Designing a minibinder for a rubrerythrin domain

The target is a rubrerythrin diiron-binding domain-containing protein from Chloroflexota.

Target sequence: MNQQDRTIAALFDRLIRGEKATQTFYLRLSEMFAHEPRAAEVWWKLAADEASHIHLLEQAREGLTAEQLAAPADPEFLRVARNAAAHSPEEGLAQVQTLEDAYQLAHATEHTEFNAVFEVVISELFPVAVQRPFVRSQLQEHVDRLGALEPPEWRYSVVAKRGTEGEK

Starting binder: MPKHFQVINEDPKTPLVIADGVVKEGDTVTVPATEKQKEYLKGTVKVIDPFGKSIKYEFEKYDAETETIIYKKK

Predicted complex (target, then binder):
């Protein structure tokens, strides 16, 4: 492993890849559950959150100098970011048969160390000072969207693609 | 499909604000008018769709009846 793999630039690359994988995951779920409009809306909103997270990471990276980007990143943050990039939630989509399956996969995805690293990185490196309670609140609202898929018995709805009926 | 987008202040010199936006007909986006949003989401904002496409919108008005901020596409 060379020094370029241990930099702030490498950290941003891994975080952005992780957010993009999660964005794709939620967009796929929105499509897979299009027949269940309440669920499709939740997945769509979660995907929109991920798009904004990517935007924030890109803006923060853009605000750093080449010297800052070449600086060593926290090794623990790198470990977390690499793990998220290596274990994309998209890999679980083939096993999703019900809304409960999707919910459990999303819940597991959102309850990882990744969100904590994102919070610190944005709070410390965004061009305009951002307070950690604000970032934490945004992440909490993001995770809380999954609450709209309760109660659990509703979550046994089966994945289906509607044929020619008024999709959209 | 739901038309929920993220609305982010454009000015890099003001505190970061992110709000849930709803796209309406007539190239408008509405945002709930909280104190934070009324203070920091005036002027130009970026409206980001779930695919990551970003478009600039301009503050149009505060609608006191609905307690929303209305933006219009540039």
């Amino acid at each position: 492993m060379n020094q370029q793999d241990r930099t702030i630039a490498a950290l941003f690359d891994r975080l952005i890849r992780g957010e993009k994988a999660t964005q794709t995951f939620y967009l796929r779920l929105s499509e897979m559950f299009a027949h269940e409009p309440r669920a499709a809306e939740v997945w769509w909103k979660l995907a929109a959150d991920e798009a904004s997270h990517i935007h924030l990471l890109e803006q923060a990276r853009e605000g750093l100098t080449a010297e800052q980007l070449a600086a060593p990143a926290d090794p623990e943050f790198l470990r977390v970011a690499r793990n998220a990039a290596a274990h994309s939630p998209e890999e679980g989509l083939a096993q999703v048969q019900t809304l409960e399956d999707a919910y459990q996969l999303a819940h597991a995805t959102e309850h990882t160390e990744f969100n904590a690293v994102f919070e610190v990185v944005i709070s410390e490196l965004f061009p305009v000072a951002v307070q950690r309670p604000f970032v934490r609140s945004q992440l909490q609202e993001h995770v809380d969207r999954l609450g709209a898929l309760e109660p659990p018995e509703w979550r046994y709805s089966v994945v289906a693609k509607r044929g020619t009926e008024g999709e959209k | 499909m739901p038309k929920h987008f993220q609305v982010i202040n454009e000015d890099p010199k003001t505190p970061l604000v992110i709000a849930d936006g709803v796209v309406k007909e007539g190239d408008t986006v509405t945002v709930p008018a909280t104190e934070k949003q009324k203070e920091y989401l005036k002027g130009t904002v970026k409206v980001i769709d779930p695919f990551g496409k970003s478009i600039k919108y301009e503050f149009e008005k505060y609608d006191a009846e609905t307690e929303t901020i209305i933006y219009k596409k540039k």

All structures and outcomes here are computed, not measured in experiments.

Q: If the binder carried K74->V, would its predicted binding get stronger?

A: No, it is predicted to weaken, so the starting binder remains the working design. Neither lysine nor valine at the binder's tail makes steady contact with the target. Elsewhere, binder L16 loses target F126 and F134, but the contacts don't explain how so remote a mutation acts.

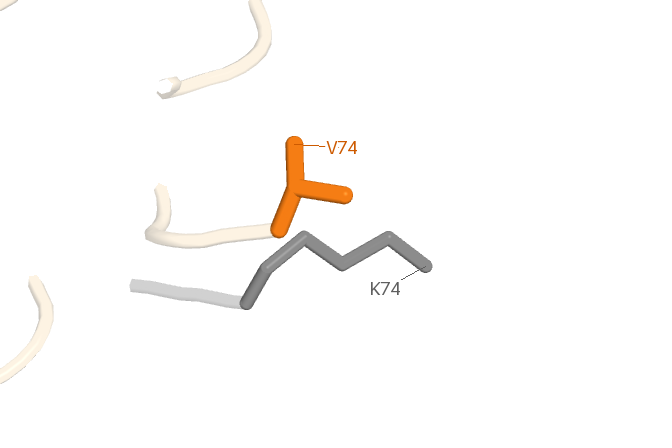
K74->V, with no target residue near enough to draw; close-ups show old side chains in gray, new ones in orange and target residues in blue. Here and below, any dashes link polar atoms that lie close in one sampled model; the description keeps to bonds found in a majority of the models.

Q: What happens to predicted binding in the S54->K variant?

A: It likely goes up, and this becomes the working design. The serine, on the binder's fifth strand, has no steady partner. Lysine packs against and hydrogen-bonds to target H55, and forms a salt bridge with target E58. Its length and positive charge probably let it use helix surface that serine cannot reach.

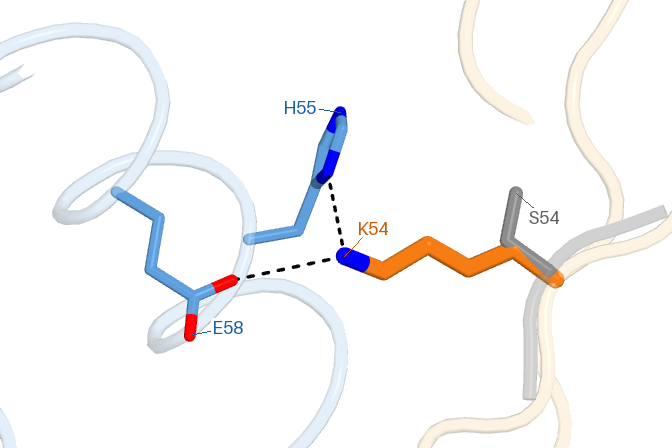
S54->K with target H55 and E58.

Q: Is I8->H + F51->M + G52->Q expected to keep, gain or lose binding?

A: It is likely to lose binding. On the binder's first strand, H8 keeps isoleucine's packing on target S52 and H55, adds L56 and hydrogen-bonds to S52. But in a binder loop, M51 only grazes target L27, where phenylalanine packed against both L27 and W44. Binder Q52 finds no steady partner. The lost aromatic packing may be the cost, though no mutation is tested alone.

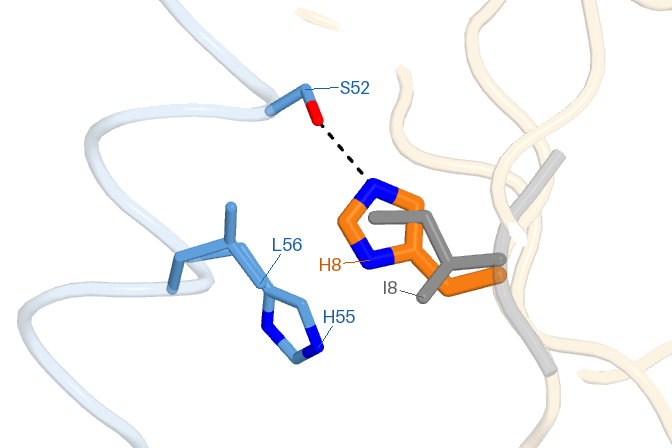
I8->H with target S52, H55 and L56.

Q: With Q6->S + I8->R + P12->A, would predicted binding get stronger?

A: No, it is predicted to weaken sharply, with no reliable placement on the target. Binder Q6 and I8 normally lie along a target helix, covering A48, D49, S52 and H55, while loop residue P12 only brushes target V128. Shortening one strand residue and charging its neighbor may spoil that fit.

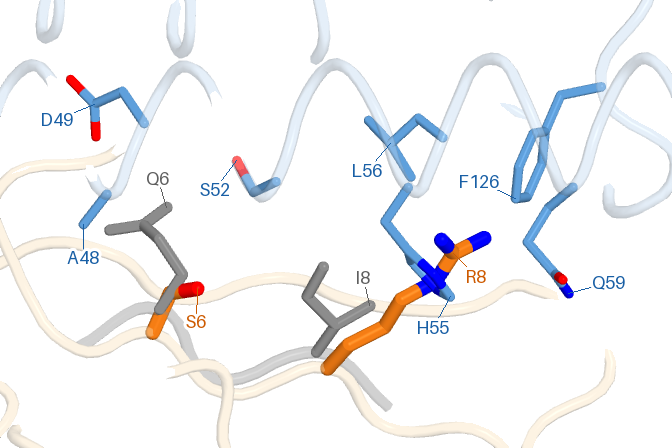
Q6->S and I8->R laid onto the earlier pose, with target residues including D49, S52 and H55.

Q: How does predicted binding respond to K46->A?

A: It likely goes down. The lysine, on the binder's fourth strand, rests against target H55, which alanine hardly reaches. The binder shifts, and its H4 loses a backbone hydrogen bond to target W44. Lysine's long hydrocarbon stem seems to provide useful packing.

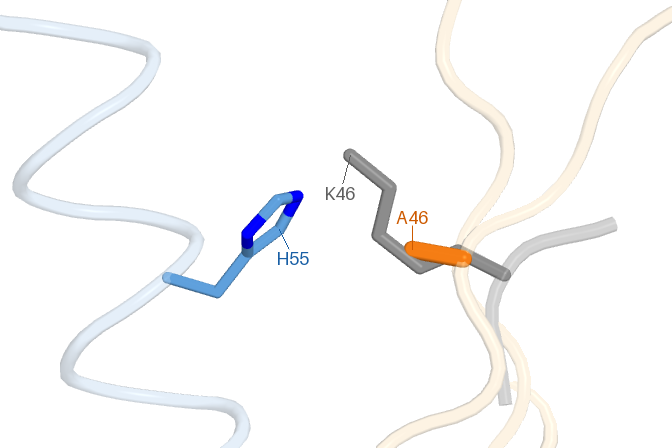
K46->A with target H55.

Q: Should we expect K3->Y to keep, gain or lose binding?

A: It is likely to lose a great deal. Near the binder's N-terminus, K3 packs against target W44. Tyrosine makes no steady contact, and the binder adopts a different pose. An aromatic ring placed near a tryptophan does not necessarily stack on it.

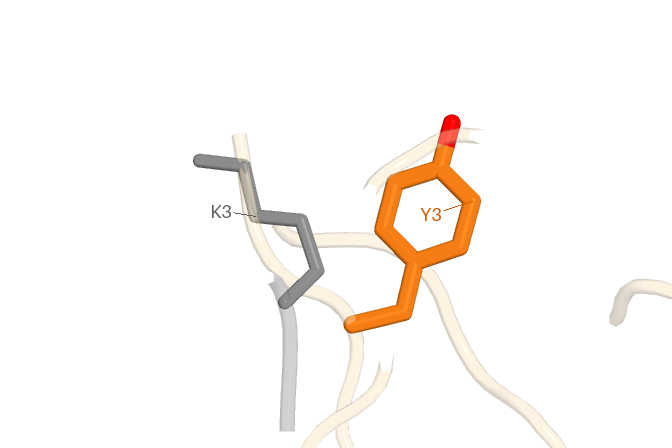
K3->Y, with the old binder laid onto the new pose and no target residue near enough to draw.

Q: If the binder carried P15->W, would predicted binding strengthen?

A: No, it is predicted to fall steeply, and the model finds no convincing pose. This binder loop proline only skims target V128. Tryptophan may be too bulky, or the loop may need proline's rigidity.

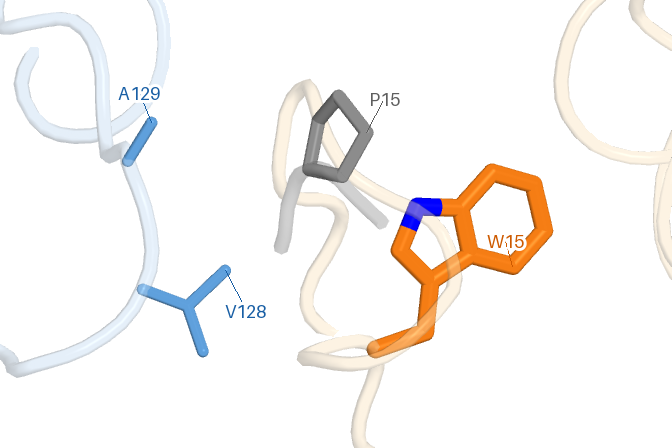
P15->W laid onto the earlier pose, with target V128 and A129.

Q: What happens to predicted binding with M1->I + P15->A + F51->Y?

A: It likely drops a long way. Binder Y51 keeps the packing on target L27 and W44, A15 gains a backbone hydrogen bond to target Q131, and I1 loses methionine's faint contacts. The pose shifts, and binder L16 leaves target V130. These changes don't readily explain so large a loss, although replacing P15 may again unsettle the loop.

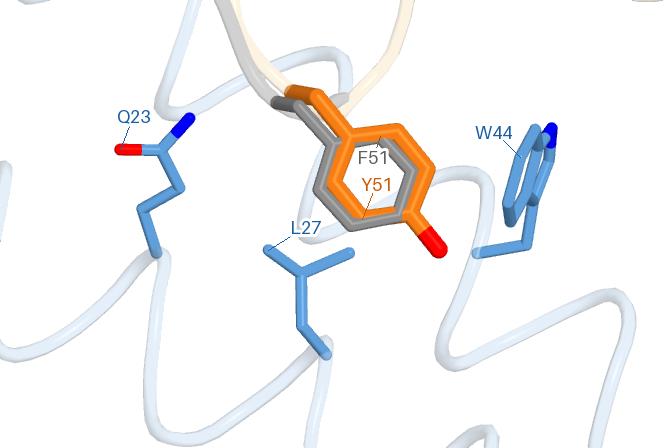
F51->Y with target Q23, L27 and W44.

Q: Is K3->V + P12->M + T14->Y expected to keep, gain or lose binding?

A: It is likely to lose heavily, with no dependable pose. The mutations replace binder K3, which lies on target W44, and enlarge two loop residues that only graze target V128. Crowding or a reshaped loop could be responsible, but the effects cannot be separated.

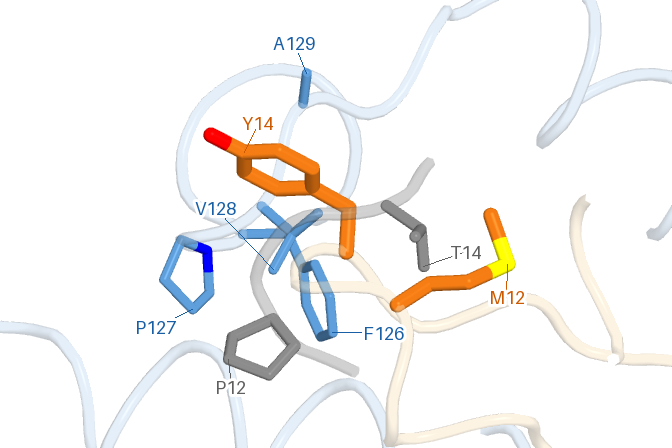
T14->Y and P12->M laid onto the earlier pose, with target F126, P127, V128 and A129.

Q: Would M1->L + L16->I + F51->I strengthen predicted binding?

A: No, it is predicted to weaken. Binder loop residue L16 sits in a hydrophobic patch of target L56, F126, V130 and F134, and isoleucine here keeps only F134. Binder I51 holds target L27 but loses W44, and L1 has no steady contact. Packing thins at both ends of the interface, so the blame could lie at either.

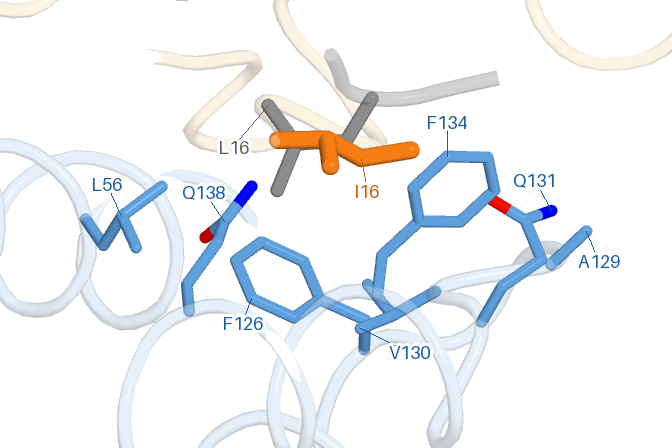
L16->I with target residues including L56, F126, V130 and F134.

Q: What does I18->P do to predicted binding?

A: It likely goes far down, leaving no credible pose. In the working design, I18 sits on the binder's second strand and packs against target Q138. Proline lacks a backbone NH and fits poorly in strands, so it may distort the binder itself.

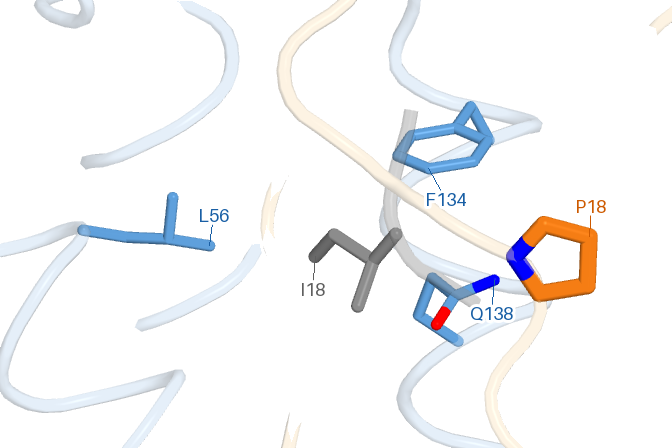
I18->P laid onto the earlier pose, with target L56, F134 and Q138.

Q: Is the Q6->F variant expected to keep, gain or lose binding?

A: It is likely to lose much of it, and cannot be placed reliably. Binder Q6 fits against target A48, D49 and S52, a largely polar stretch of helix. A phenyl ring is bulkier and cannot hydrogen-bond there. Together with the earlier serine variant, this suggests that both reach and polarity matter.

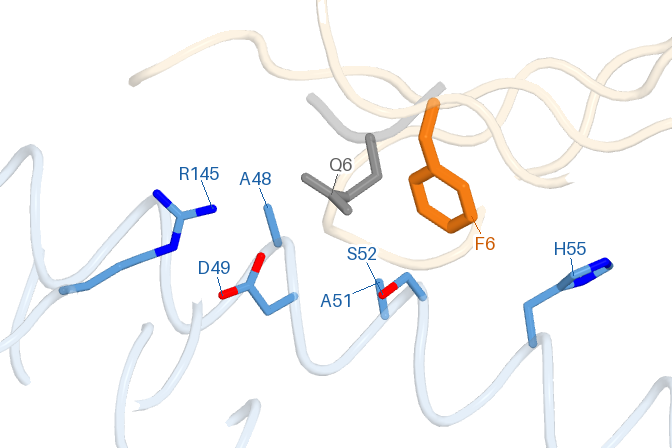
Q6->F with target residues including A48, D49 and S52.

Q: If the binder carried I48->F, would predicted binding get stronger?

A: No, it is predicted to weaken greatly. On the binder's fourth strand, isoleucine packs against target A51 and H55, while phenylalanine keeps only H55. Binder F5 also loses target W44. The compact, branched side chain probably fits this helix face better than a rigid ring.

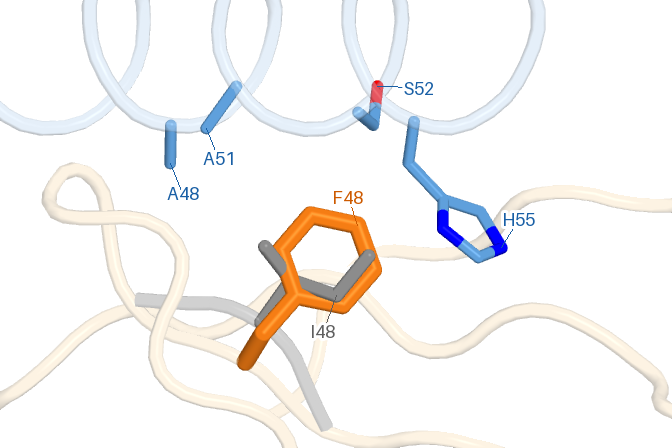
I48->F with target A48, A51, S52 and H55.

Q: What happens to predicted binding in the F51->W variant?

A: It likely goes up, and the mutation joins S54->K in the working design. Tryptophan packs against the same target residues, L27 and W44, and its larger ring plausibly covers them more fully. Binder Q6 gains a hydrogen bond to target S52, and binder E10 gains one to target H55 as K54 loses its own.

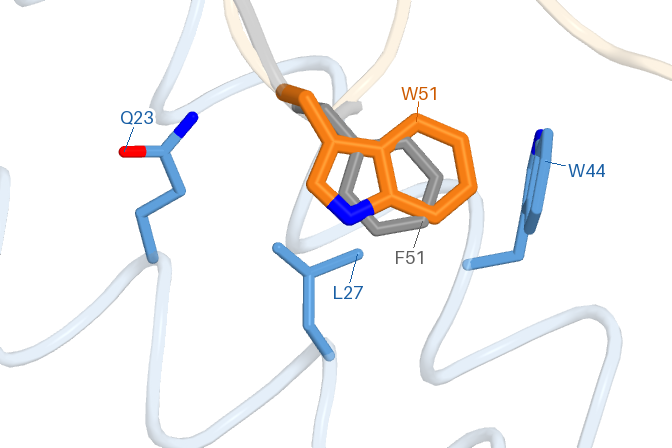
F51->W with target Q23, L27 and W44.

Q: Is F5->I + L16->I + T68->E expected to keep, gain or lose binding?

A: It is likely to gain, and all three mutations enter the working design. Binder I16 keeps target L56 and F126, and trades V130 and a backbone hydrogen bond with A129 for packing and a backbone hydrogen bond with Q131. Neighboring P15 now packs on target V128 and F134. On the binder's first strand, I5 gives up target W44, while position 68 has no steady contact before or after. The reseated loop may explain the gain, but L16->I also appeared in a losing variant and cannot take the credit alone.

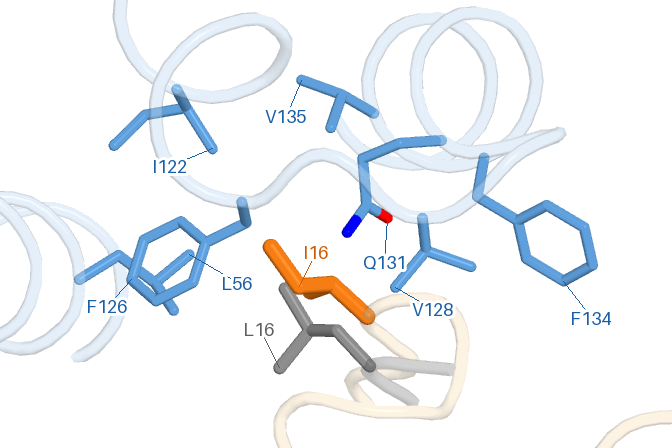
L16->I with target residues including L56, F126, Q131 and F134.

Q: With T14->Q + I16->V + P50->E, would predicted binding get stronger?

A: No, it is predicted to weaken drastically, with no trustworthy pose. Binder T14 has only faint contacts, but valine shortens the side chain lying on target L56, F126 and Q131. Binder P50 packs on target W44, A47 and A48, with a backbone hydrogen bond to Q23. Glutamate would put a charge on that mostly nonpolar surface, though its share of the loss is unknown.

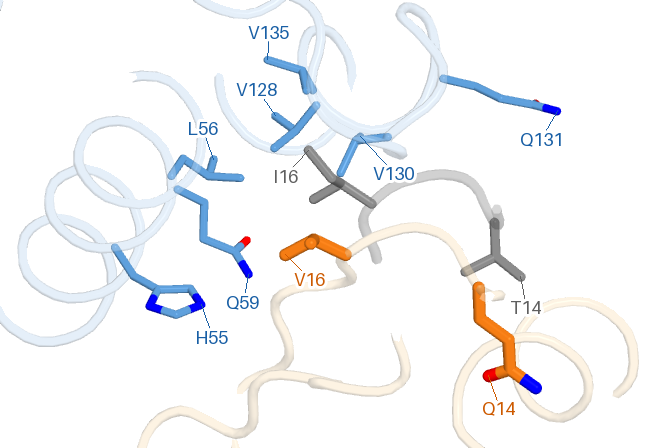
I16->V and T14->Q with target residues including L56, V128, V130 and Q131.

The best design, predicted to bind far better than the start and with a confidently modelled interface, carries F5->I + L16->I + F51->W + S54->K + T68->E.

Final binder: MPKHIQVINEDPKTPIVIADGVVKEGDTVTVPATEKQKEYLKGTVKVIDPWGKKIKYEFEKYDAETEEIIYKKK

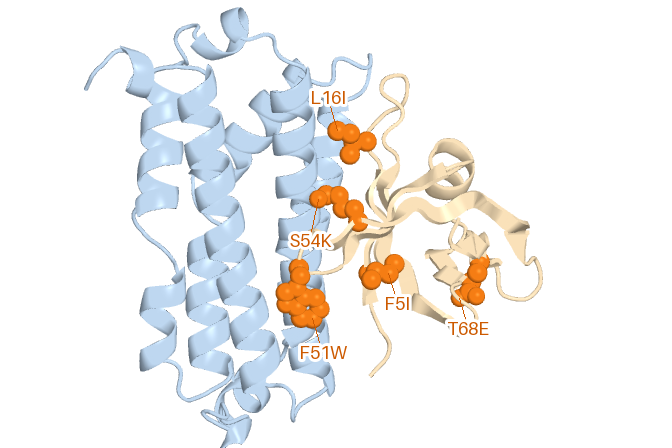
The final complex, with the target in pale blue, the binder in pale orange and the mutated side chains as orange spheres.

The predictions favor a binder that covers two hydrophobic patches and the helix between them. At target L27 and W44, they favor tryptophan at binder position 51, with P50 retained beside it. At target L56, F126 and F134, they favor keeping binder P15 next to a leucine-sized aliphatic residue at 16, isoleucine in the final design. Along the helix, they favor a polar glutamine at binder 6 for target D49 and S52, a compact isoleucine at 48 for A51 and H55, and long lysines at 46 and 54 near H55 and E58.

The predictions disfavor aromatic rings at binder positions 3, 6, 15 and 48, proline in the strand at 18, and trimming K46 to alanine. Extra bulk pays off in these models at 51 and 54, where the new side chain has a complementary surface within reach.